Design review of a minibinder against an Undibacterium cytochrome c5 family protein

An arginine stood out among the mostly small side chains of a largely helical patch on the target, a cytochrome c5 family protein from Undibacterium. A 68-residue minibinder faced this patch with two helices. All structures and outcomes described here were computed predictions, not measurements, and real binding may differ.

Target sequence: MRTLIMAACAATVLAACTPKPATPTAGQISAAETALPADPQIAKIYQRSCIGCHTAVSSTAPIVGFAPAWQPRLQQGMATLVQHAREGYKAMPAKGYCSDCSDQDLQKLIEFMSTTIPAGKDNS

Starting binder sequence: QEFLENDKYRYPIEVAGKTYYVGGETPLDLFFSLNRVQRDIVDNGPKEEVLEFRRNMRRIIREVDAQQ

The arginine was the target's Arg48. The binder's first helix ran past it, touching target residues from Lys44 to Ser59 and a loop carrying Pro93 and Tyr97. The second helix reached from target Glu33 to Ser58. Each design was made from the best one so far, called the parent, and compared with it. All edits were in the binder.

1. The first design had leucine in place of Asp65, a second-helix residue that lay against target Ala56 and Val57 and hydrogen bonded to the backbone of Val57 and Ser58 and to the Ser58 side chain. The modelled interaction got much weaker, and the starting design remained the parent. No reliable bound arrangement emerged, probably because a leucine side chain cannot accept the hydrogen bonds that this part of the target offered.

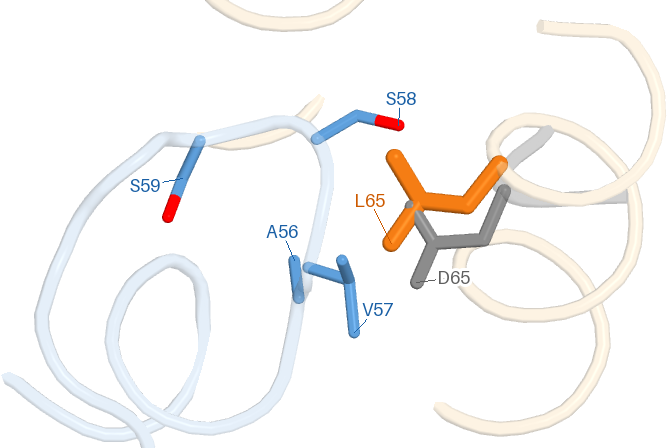
Leucine (orange) in place of Asp65 (gray), laid onto the parent's pose, with target Ala56, Val57, Ser58 and Ser59 in blue. In every panel, a dashed line is a polar contact in that particular model; the discussion ignores those that don't recur across predictions.

2. Tyrosine in place of Asp7 came together with leucine in place of Phe31. Asp7 sat in a loop with no lasting target contact, while Phe31, on the first helix, rested on target Ala56, Ser58 and Ser59. The modelled interaction was essentially unchanged, and neither edit was kept. Tyr7 also found no steady partner, and Leu31 reached Ala56 and Ser59 but not Ser58. Binder Asn35 lost hydrogen bonds and Phe32 left target Cys53, while binder Pro27, Gln38 and Arg39 gained contacts, so the changes may have offset one another.

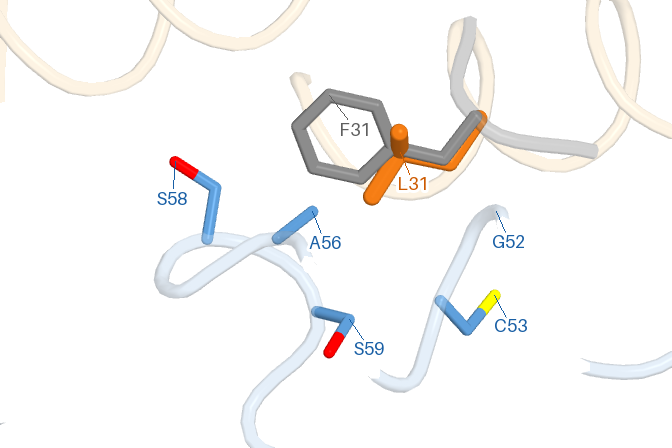
Leucine in place of Phe31, beside target Ala56, Ser58 and Ser59.

3. This design put glutamine in place of Arg39 and asparagine in place of Asp43, both on the first helix. Arg39 had leaned on target Arg48 despite their like charges, and Asp43 had formed a salt bridge with it. Together the edits weakened the modelled interaction and were dropped. The binder could not be placed with confidence. Losing the salt bridge was a plausible cause, although neither edit was tested alone.

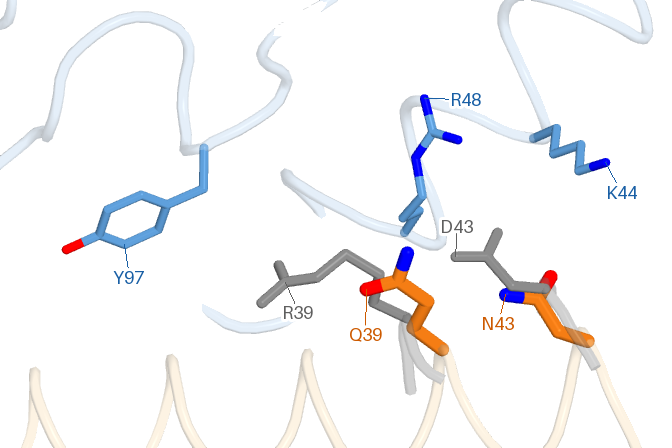
Glutamine in place of Arg39 and asparagine in place of Asp43, with target Lys44, Arg48 and Tyr97.

4. Methionine went in place of Arg62, which formed a salt bridge from the second helix to target Glu33. The result was a weaker modelled interaction, so the parent stood. The predicted placement was too uncertain to read contacts from, but an uncharged side chain presumably could not replace the attraction to the glutamate.

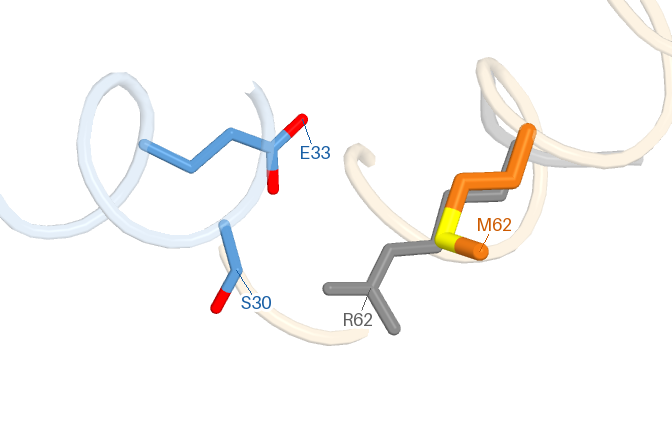
Methionine in place of Arg62, near target Ser30 and Glu33.

5. Phenylalanine was tried in place of Gln38, a first-helix residue that only grazed target Gln47. The modelled interaction became much stronger, and this design became the parent. Phe38 packed against target Gln47 and Ile51, while binder Asn35 traded a hydrogen bond to the backbone of target Ser49 for one to that of Gln47. The ring probably helped by covering the nonpolar surface of Ile51, which glutamine had not engaged.

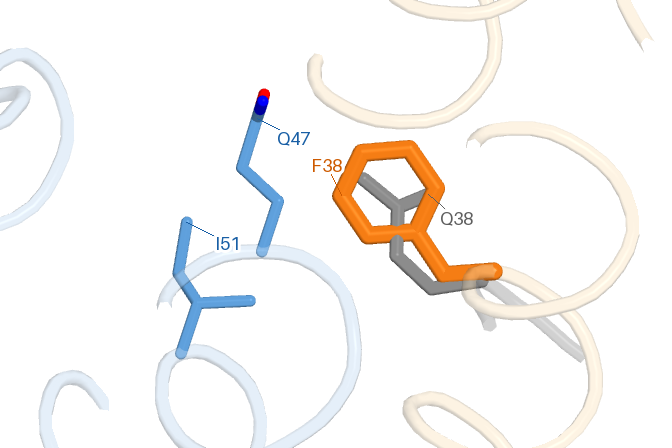
Phenylalanine in place of Gln38, with target Gln47 and Ile51.

6. Leucine in place of Phe31 returned as a single edit, removing the ring that lay on target Ala56, Ser58 and Ser59. Against the Phe38 parent, the modelled interaction was much weaker, and Phe31 stayed. Leucine again missed Ser58. Binder Asn35 also lost its bonds to the backbone of target Gln47 and Arg48, and binder Asp43 no longer packed against Arg48. The ring may have helped seat the whole helix. Design 2 differed at both positions 7 and 38, so either could explain why leucine was tolerated there.

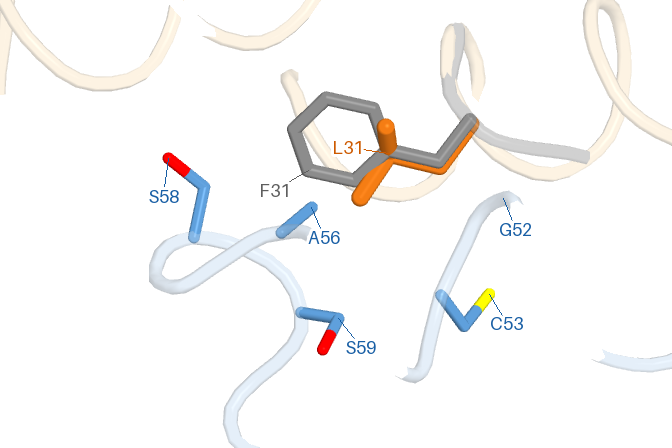
Leucine in place of Phe31, with target Gly52, Cys53, Ala56, Ser58 and Ser59.

7. Two first-helix edits were combined: alanine in place of Val37 and alanine in place of Arg39. Val37 had no consistent target contact, whereas Arg39 touched target Arg48 and hydrogen bonded to its backbone, bringing two positive charges close. The modelled interaction strengthened, and both edits passed into the new parent. Ala39 still touched Arg48, without the hydrogen bond, and Ala37 stayed out of the interface. Relief of charge repulsion was the likeliest explanation, though a contribution from Ala37 could not be excluded.

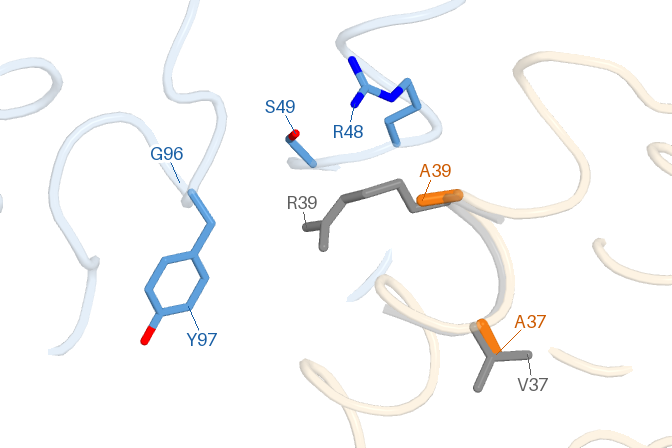
Alanine in place of both Arg39 and Val37, with target Arg48, Ser49, Gly96 and Tyr97.

8. Serine stood in place of Asp65, which had touched target Ala56 and Val57 and hydrogen bonded to Val57 and Ser58. This gave a weaker modelled interaction and was not carried forward. Ser65 bonded to the Ser58 side chain but lost the backbone bonds and the packing. Binder Gln68 gained a contact with Ser58, while binder Phe31 lost one and Leu28 left target Ser59. Serine seemed too short, and lacked the charge, to engage the backbone as aspartate did.

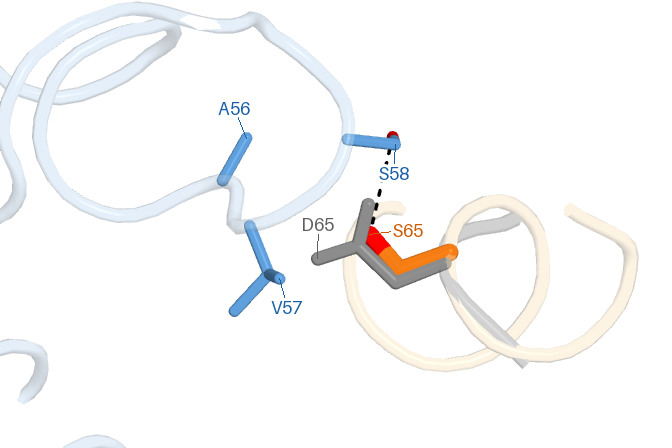
Serine in place of Asp65, next to target Ala56, Val57 and Ser58.

9. The edit here was valine in place of Asn35, which reached from the first helix to touch target Ser49 and hydrogen bond to the backbone of Gln47, Arg48 and Gly52. The modelled interaction weakened sharply, and the parent was retained. No dependable complex was predicted. Valine's branched, nonpolar side chain would probably have left those backbone groups without partners.

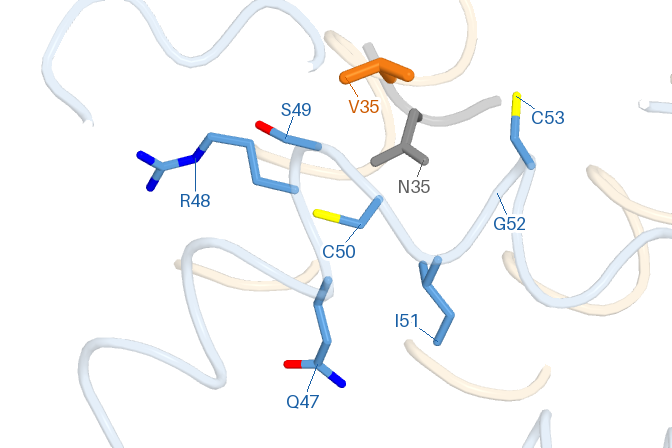
Valine in place of Asn35, with the target stretch from Gln47 to Cys53.

10. Glutamine in place of Phe31 changed the side chain lying over target Ala56, Ser58 and Ser59. The modelled interaction came out weaker, and the edit was set aside. Gln31 touched target Gly52, Ala56 and Ser59 and hydrogen bonded to Ser58, but binder Leu28 lost its contact with Ser59. The added bond apparently did not make up for a broad ring covering these small residues.

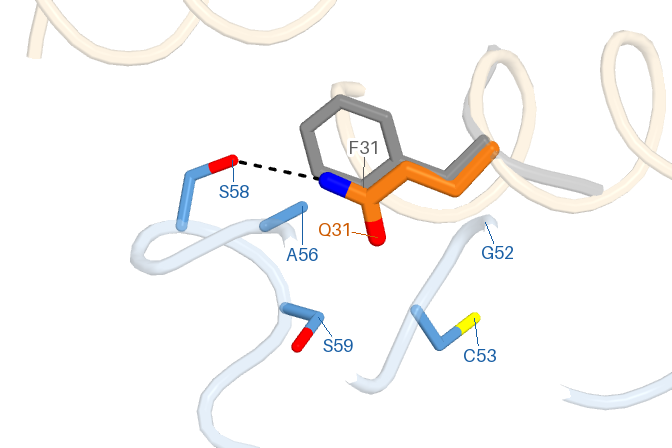
Glutamine in place of Phe31, beside target Gly52, Ala56, Ser58 and Ser59.

11. On the second helix, serine was put in place of Val64, which made only glancing contact with target Ser58. A much weaker modelled interaction followed, and Val64 was kept. The binder's position became uncertain. So slight a contact did not explain the loss; valine may instead have supported the binder's own fold next to Asp65.

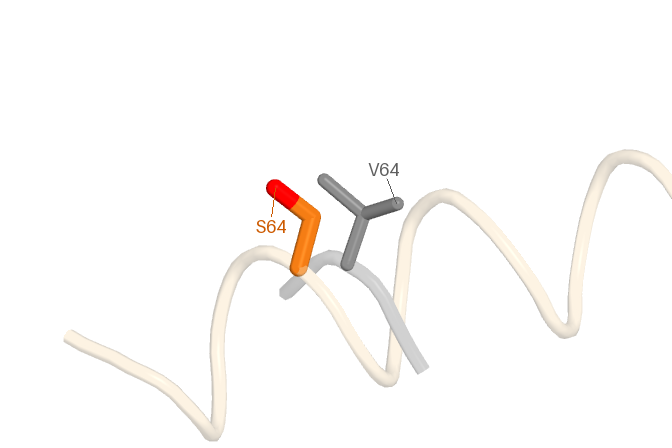
Serine in place of Val64, with no target residue close enough to be drawn.

12. This design carried alanine in place of Val50, a second-helix residue that just brushed target Gln47. The modelled interaction got weaker, leaving the parent unchanged. Ala50 had no steady target contact, and target Ile51 was now touched by binder Arg54 instead of Met57. That exchange suggested that the smaller side chain had altered how the helix sat.

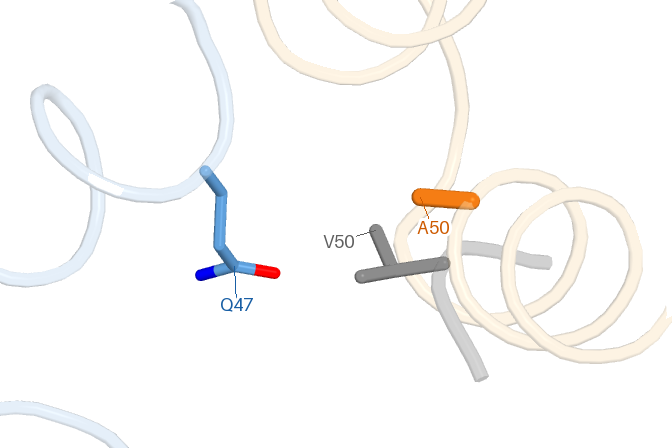
Alanine in place of Val50, with target Gln47.

13. Alanine was tested in place of Val64, the residue at the very edge of contact with target Ser58. The edit weakened the modelled interaction and was discarded. Ala64 grazed Ser58 just as valine had, so the contacts offered no explanation. Alanine cost less than serine had, consistent with a need for nonpolar bulk within the binder.

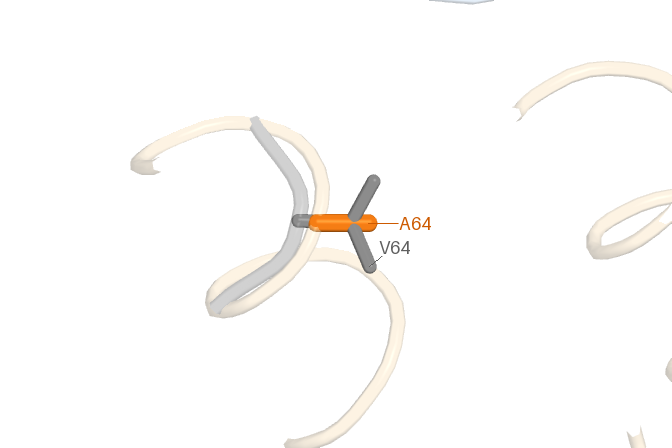
Alanine in place of Val64, with no target residue near enough to appear.

14. Glutamine went in place of Asn35, whose partners were target Ser49 and the backbone of Gln47, Arg48 and Gly52. The modelled interaction grew stronger, making this design the parent. Gln35 kept those contacts, added a hydrogen bond to the backbone of target Ile51 and packed against Arg48, although binder Asp43 lost its own packing there. The extra methylene probably let the same amide group reach more of the target's backbone.

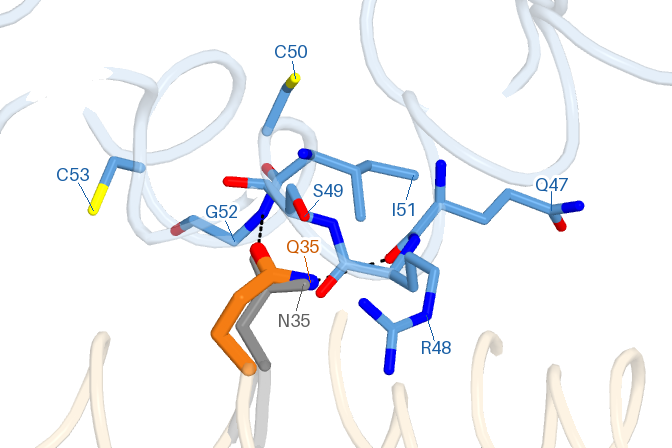
Glutamine in place of Asn35, with target Gln47, Arg48, Ser49, Ile51 and Gly52.

15. Arginine was introduced in place of Gln35, which bonded to the backbone of target Gln47, Arg48, Ile51 and Gly52. The modelled interaction was weaker than the parent's, and glutamine stayed. Arg35 made none of those bonds and lay against target Ser49 and Tyr97, close to the positive charge of Arg48. Binder Phe32 also lost touch with target Cys53. Both the missing bonds and repulsion likely contributed.

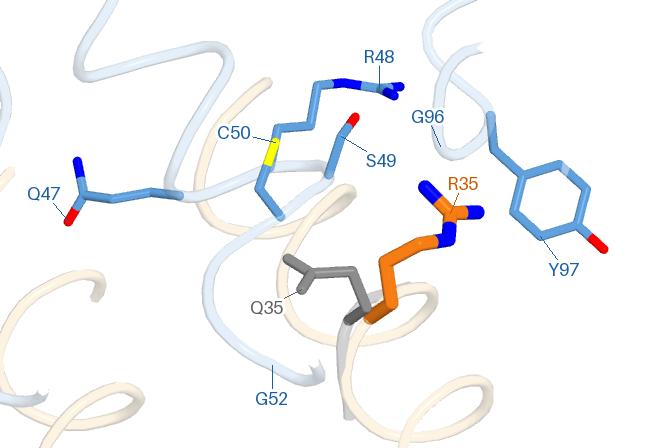
Arginine in place of Gln35, near target Arg48, Ser49 and Tyr97.

16. Tyrosine in place of Gln35 exchanged the same backbone-bonding amide, which also rested on target Arg48 and Ser49, for a phenol ring. The modelled interaction became far weaker, and the edit was not kept. The prediction settled on no trustworthy placement. The rigid ring was probably too bulky here, and its hydroxyl a poor substitute for the amide.

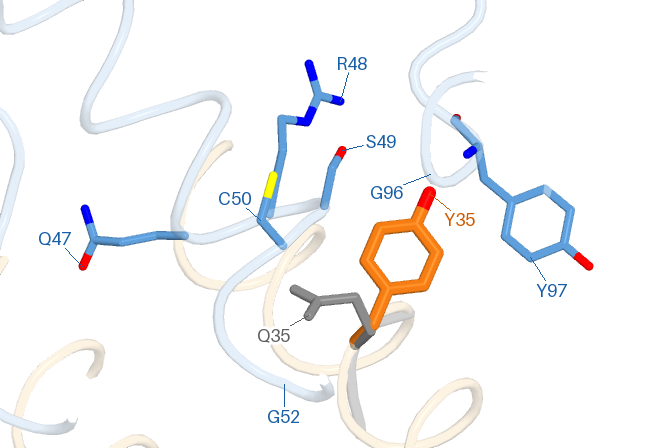
Tyrosine in place of Gln35, with target Gln47, Arg48, Ser49, Gly52 and Tyr97.

Design 14 was the best overall, with a confidently predicted interface and a much stronger modelled interaction than the start. It carried glutamine in place of Asn35, alanine in place of Val37, phenylalanine in place of Gln38 and alanine in place of Arg39.

Final binder sequence: QEFLENDKYRYPIEVAGKTYYVGGETPLDLFFSLQRAFADIVDNGPKEEVLEFRRNMRRIIREVDAQQ

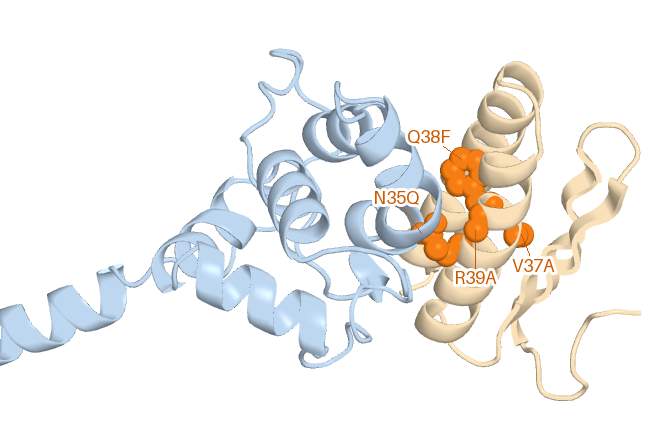
The whole final complex, with the target pale blue, the binder pale orange and the side chains that differ from the start as orange spheres.

On the binder's first helix, the predictions favored an amide flanked by two aromatic rings. Position 35 bonded to the target backbone between Gln47 and Gly52, where glutamine did better than asparagine, and valine, arginine and tyrosine all lost ground. Phenylalanine suited position 38, over target Gln47 and Ile51, and position 31, over target Ala56, Ser58 and Ser59. Facing target Arg48, the favored combination was a small neutral residue at 39 and an acid at 43, though both inferences rested on paired edits.

On the second helix, the predictions favored arginine at 62 for target Glu33, aspartate at 65 for the backbone of target Val57 and Ser58, and valine at 50 and 64 despite their marginal contacts. Binder Leu28, Phe32, Val42, Arg54, Arg58 and Ile61 also lined the interface but were never varied. The predictions argued against removing salt bridges or backbone hydrogen bonds, bringing positive charge near target Arg48, and trimming nonpolar side chains merely because they scarcely reached the target.